Biochemist: The target is a calponin-homology (CH) domain-containing protein from Bilateria.

Target sequence: MAGRASDCEDPNLQKYESSLYKFKDERDAIQKKTFTKWVNKHLIKANKRVDDLFVDLQDGHSLLSLLEVLSGETLPREKGRMRFHMLQNVQTALTFLRYRKVKLVNIRAEDIVDGNPKLTLGLIWTIILHFQVFAPDGAWVLVTTVVRSPSLESSRQCTVNYRSE

Starting nanobody, numbered sequentially: QVQLVESGGGLVQAGGSLRLSCAASESFRPFLAMGWFRQAPGPEREFVATIILIDGDTYYRNSVKGRFTISRDNAKNTVYLQMNNMKPEDTAVYYCAAETMNLGEGGEFEAYWGQGTQVTVSS

Structural biologist: All structures and binding outcomes here are computed estimates, and none has been measured.

Biochemist: The first design combines E99T and F109L in CDR3. What do the original residues touch?

Structural biologist: Glu99 forms a salt bridge with target Arg27 and a hydrogen bond to Gln31, and Phe109 lies against both. Predicted binding is greatly reduced, and no reliable complex emerges. Losing the charge pair may matter, but the substitutions cannot be separated.

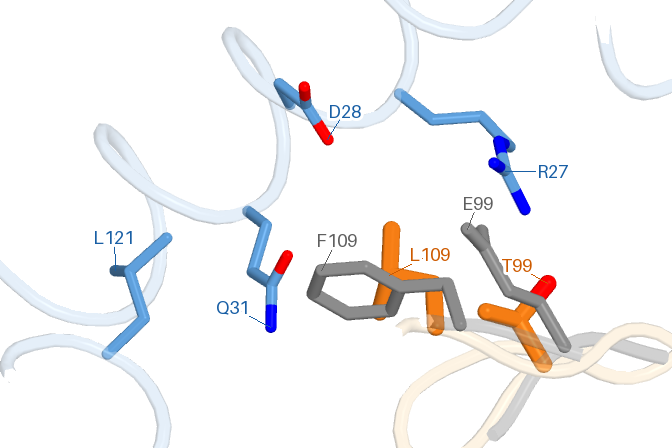
E99T and F109L near target Arg27 and Gln31, with old side chains gray, new ones orange and target residues blue. These views use one predicted model apiece and draw its polar contacts as dashes; only those that persist from model to model count as bonds in the text.

Biochemist: What about L32F in CDR1, where leucine contacts target Gln31, Phe35 and Trp125?

Structural biologist: It is predicted to boost binding and becomes the running best. Phenylalanine keeps those partners and adds Ile30 and Thr34 as the pose shifts. Its larger ring probably fills this partly aromatic surface better.

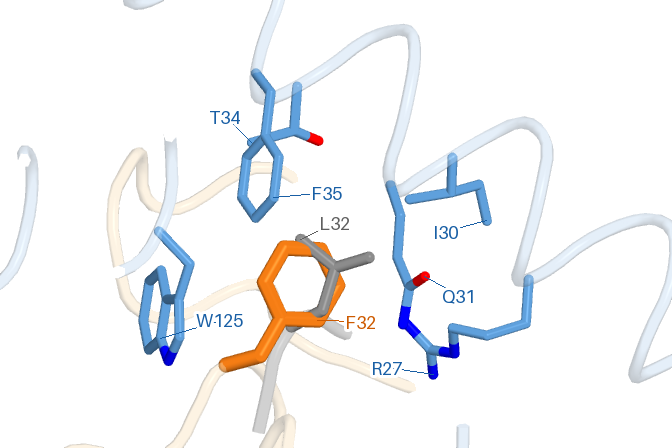
L32F with target Ile30, Gln31, Thr34, Phe35 and Trp125.

Biochemist: And L103M with G104I, in CDR3?

Structural biologist: Leu103 rests on target Trp125 and Leu129, while Gly104 grazes Val105 and Leu119. Predicted binding is essentially unchanged, so neither is kept. Methionine settles on Gly122 instead and isoleucine only brushes Val105, suggesting rearranged packing with no net benefit.

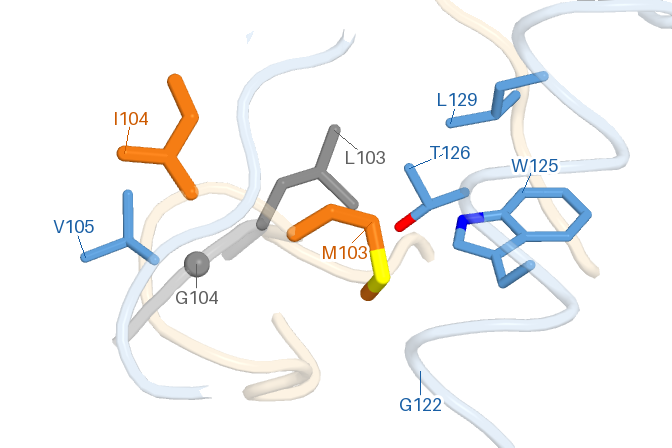
L103M and G104I near target Val105, Gly122, Trp125 and Leu129.

Biochemist: How does Y59I fare alongside F109R?

Structural biologist: Tyr59 in CDR2 touches target Ile30, and Phe109 has no consistent partner in the running best. The calculation favors the pair, and both carry forward. Ile59 still meets Ile30, while Arg109 lies along Arg27, forms a salt bridge with Asp28 and hydrogen-bonds to Gln31. Arginine plausibly suits this polar patch, though either substitution could contribute.

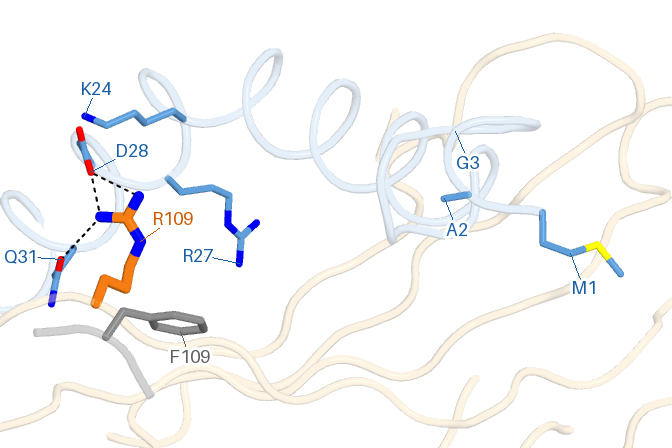
F109R with target Arg27, Asp28 and Gln31.

Biochemist: Glu108 in CDR3 makes a salt bridge with target Lys118. What does E108Y do?

Structural biologist: It gives a predicted loss. Tyrosine hardly reaches Lys118, and an uncharged ring presumably cannot replace the carboxylate's attraction to lysine.

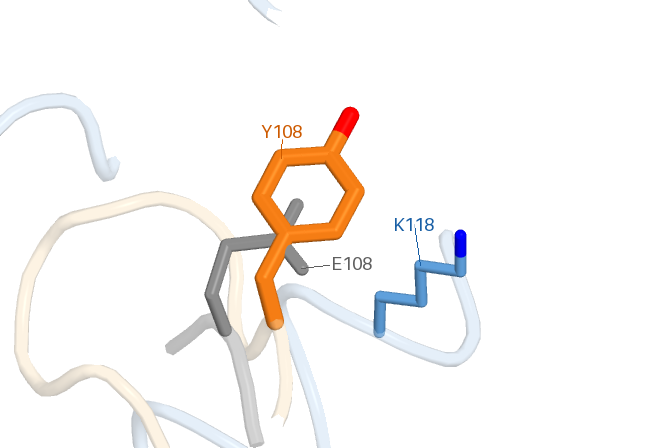
E108Y beside target Lys118.

Biochemist: And G107N next door, where glycine only skims target Lys118?

Structural biologist: That is predicted to be neutral, and the running best stands. The pose moves, but asparagine also just skims Lys118, apparently adding little.

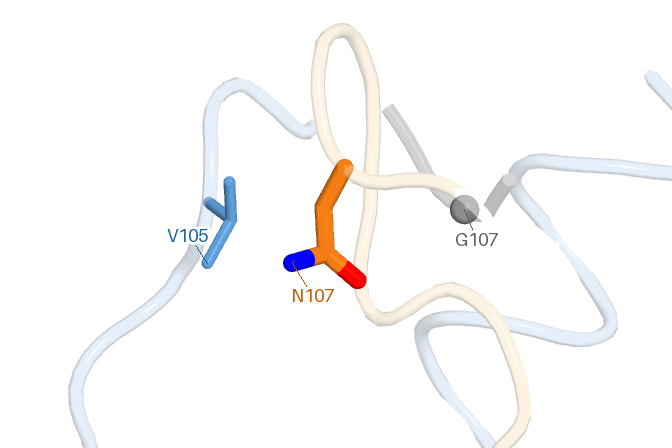
G107N near target Val105, with the old binder overlaid on the new pose.

Biochemist: What happens with M101L in CDR3?

Structural biologist: Met101 nestles against target Phe35, Leu121, Gly122 and Trp125. The substitution is predicted to diminish binding. Leucine retains the hydrophobic partners but misses Gly122, so methionine's longer, flexible chain may fit this site better.

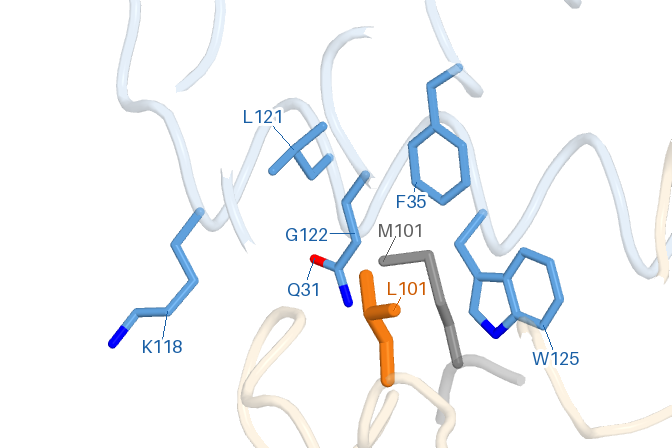
M101L among target Phe35, Leu121, Gly122 and Trp125.

Biochemist: Ile59 sits against target Ile30. How about I59M?

Structural biologist: The calculation disfavors it. Methionine touches Ile30 too, so the contacts leave the difference unexplained.

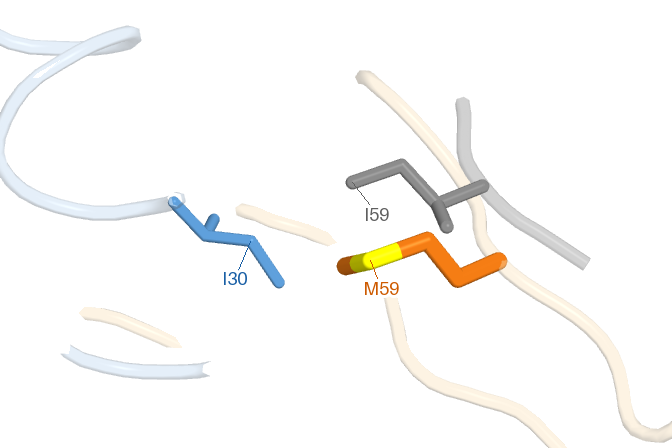
I59M beside target Ile30.

Biochemist: What comes of L53W in CDR2 with G106Y in CDR3?

Structural biologist: Leu53 makes a backbone hydrogen bond to target Trp140, and Gly106 lightly touches Val105, Lys118 and Leu119. The predicted loss is large. In a shifted pose, Trp53 loses that bond and barely meets Trp140, while Tyr106 only grazes Lys118 and Leu119. Either bulky ring might disturb how its loop sits.

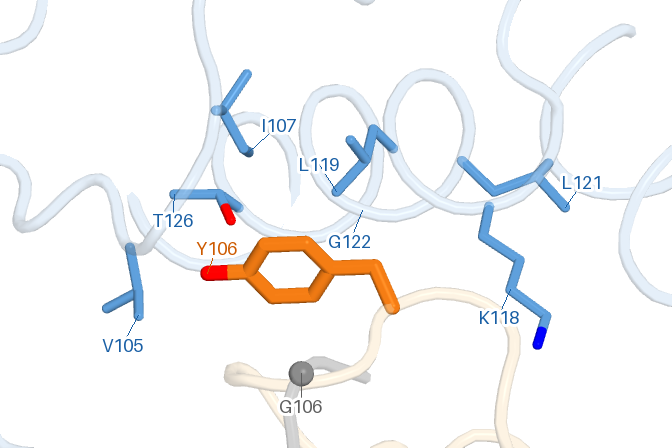
G106Y near target Val105, Lys118 and Leu119, with the old binder overlaid on the new pose.

Biochemist: Suppose G104E accompanies G107N.

Structural biologist: Both glycines make only glancing contact, Gly104 with target Val105 and Asn106, and Gly107 with Lys118. Predicted binding is improved, making this the running best. Glu104 forms a salt bridge with target Lys103, and Asn107 now fits against Lys118, Leu119 and Gly122. Since G107N alone is neutral, the glutamate probably drives the gain, perhaps partly by seating the asparagine.

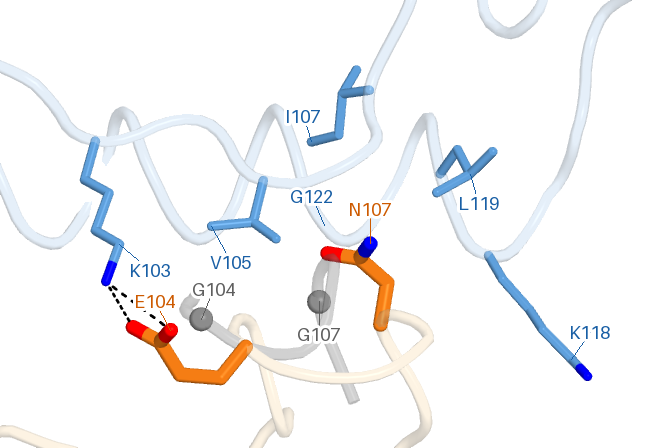
G104E and G107N with target Lys103, Lys118, Leu119 and Gly122.

Biochemist: E99D and R109K both preserve charge. What is the result?

Structural biologist: Glu99 pairs with target Arg27, while Arg109 engages Arg27, Asp28 and Gln31. Together they are predicted to be strongly deleterious. Asp99 keeps its salt bridge, but the pose shifts and Lys109 abandons that patch, merely brushing Leu13. Lysine may lack arginine's reach and hydrogen-bonding geometry, although the shorter aspartate could share responsibility.

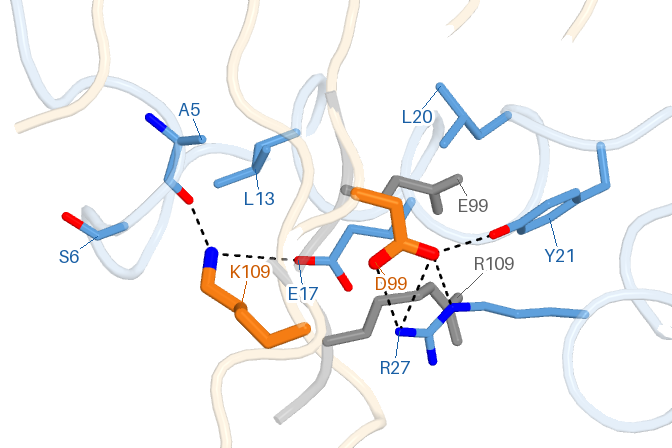
E99D and R109K near target Leu13 and Arg27, with the old binder overlaid on the new pose.

Biochemist: What about I59Y with L103P?

Structural biologist: Ile59 contacts target Ile30, and Leu103 now covers Gly122, Trp125 and Thr126. Predicted binding is reduced. Tyrosine retains Ile30, while proline touches Trp125 and Leu129, and the binder's Met101 loses Leu121. Proline may constrain CDR3 awkwardly, but restoring tyrosine could also carry a cost.

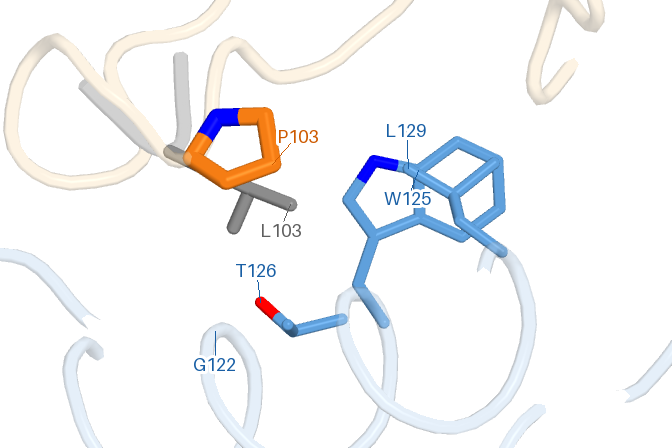
L103P with target Gly122, Trp125, Thr126 and Leu129.

Biochemist: And L103P with T100E, where the CDR3 threonine scarcely touches target Trp125?

Structural biologist: This design is also disfavored. Glu100 finds no stable partner, Pro103 keeps only Trp125, and the binder's Arg29 loses Leu129 and Phe134 as the pose changes. Proline is common to both designs, which implicates it without isolating it.

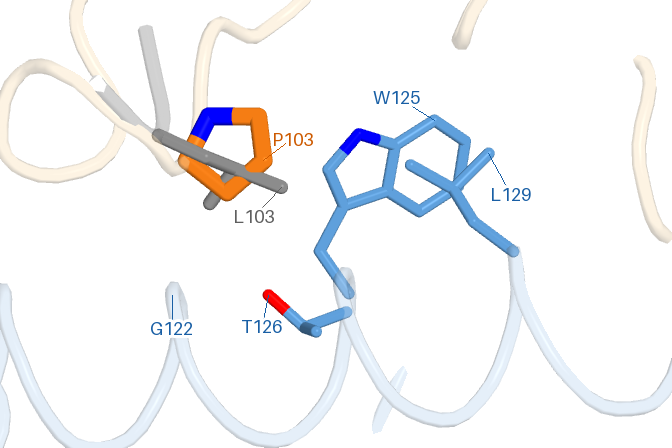
L103P shown against target Gly122, Trp125, Thr126 and Leu129.

Biochemist: How does F32Y do with R109Q?

Structural biologist: Phe32 lies against target Gln31, Phe35 and Trp125, and Arg109 holds the salt bridge to Asp28. Predicted binding falls sharply. Tyr32 keeps the same neighbors, and Gln109 hydrogen-bonds to Gln31 and the Arg27 backbone, but the salt bridge is gone and the pose shifts. The missing charge is a plausible cause, as is a hydroxyl in a largely nonpolar site.

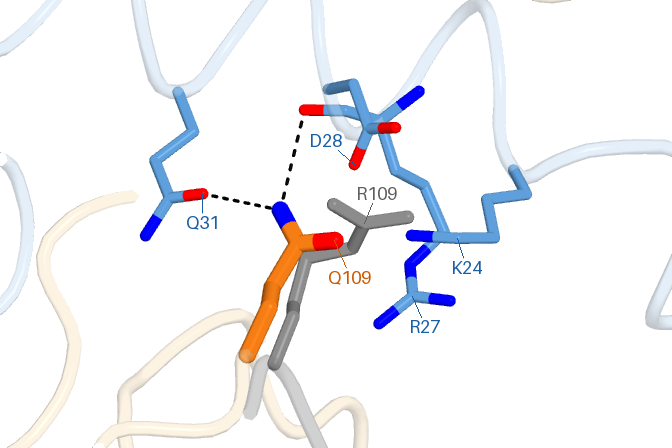
R109Q with target Arg27, Asp28 and Gln31.

Biochemist: What about F32V with T50R in CDR2?

Structural biologist: Phe32 has those same contacts, and Thr50 hydrogen-bonds to target Arg27. There is a large predicted loss, with no dependable binding arrangement. Valine might underfill the aromatic site, or Arg50 might repel Arg27.

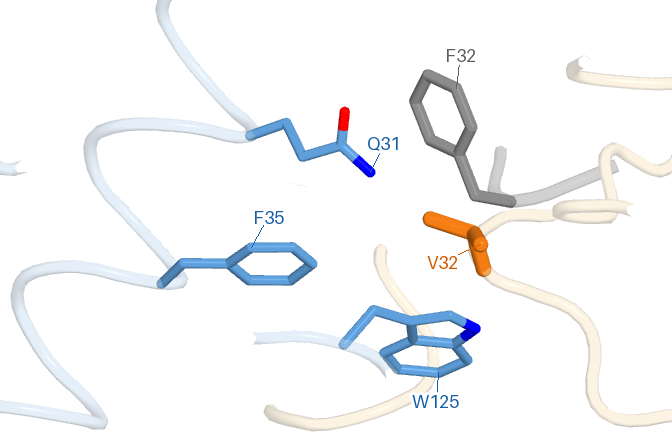
F32V near target Gln31, Phe35 and Trp125.

Biochemist: Which design is best overall?

Structural biologist: The one carrying L32F, Y59I, G104E, G107N and F109R. Its interface is confidently modelled, and predicted binding is greatly improved over the start.

Final sequence: QVQLVESGGGLVQAGGSLRLSCAASESFRPFFAMGWFRQAPGPEREFVATIILIDGDTIYRNSVKGRFTISRDNAKNTVYLQMNNMKPEDTAVYYCAAETMNLEEGNEREAYWGQGTQVTVSS

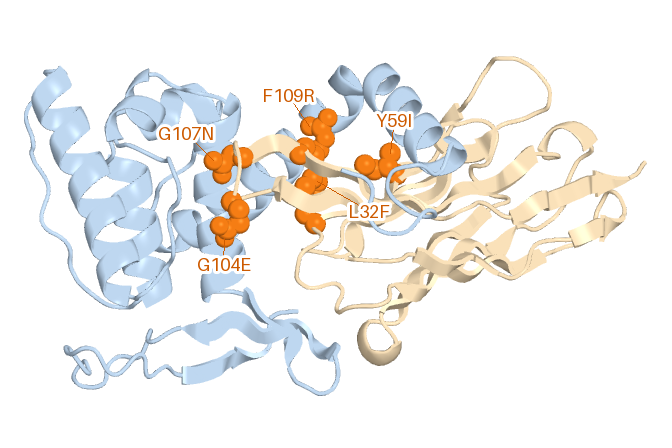
The final complex, with the target pale blue, the binder pale orange and side chains differing from the start as orange spheres.

Biochemist: So what does this target want from a binder?

Structural biologist: The predictions favor a hydrophobic center bordered by matched charges. Binder Phe32, Met101 and Leu103 gather around target Trp125, with phenylalanine preferred to leucine at 32 and methionine to leucine at 101. Isoleucine beats methionine at 59, against target Ile30.

Around that center, they favor acidic Glu99, Glu104 and Glu108 facing target Arg27, Lys103 and Lys118, respectively, and Arg109 reaching Asp28 and Gln31. The binder's Ile54 also rests on target Trp38 and Trp125, and Asp55 and Asp57 pair with Lys37, though these positions are untested.

Avoid trading the acid at 108 for tyrosine. More tentatively, because they appear only in pairs, avoid proline at 103, bulky aromatics at 53 and 106, arginine at 50, valine or tyrosine at 32, and replacements for Glu99 or Arg109, even with the same charge.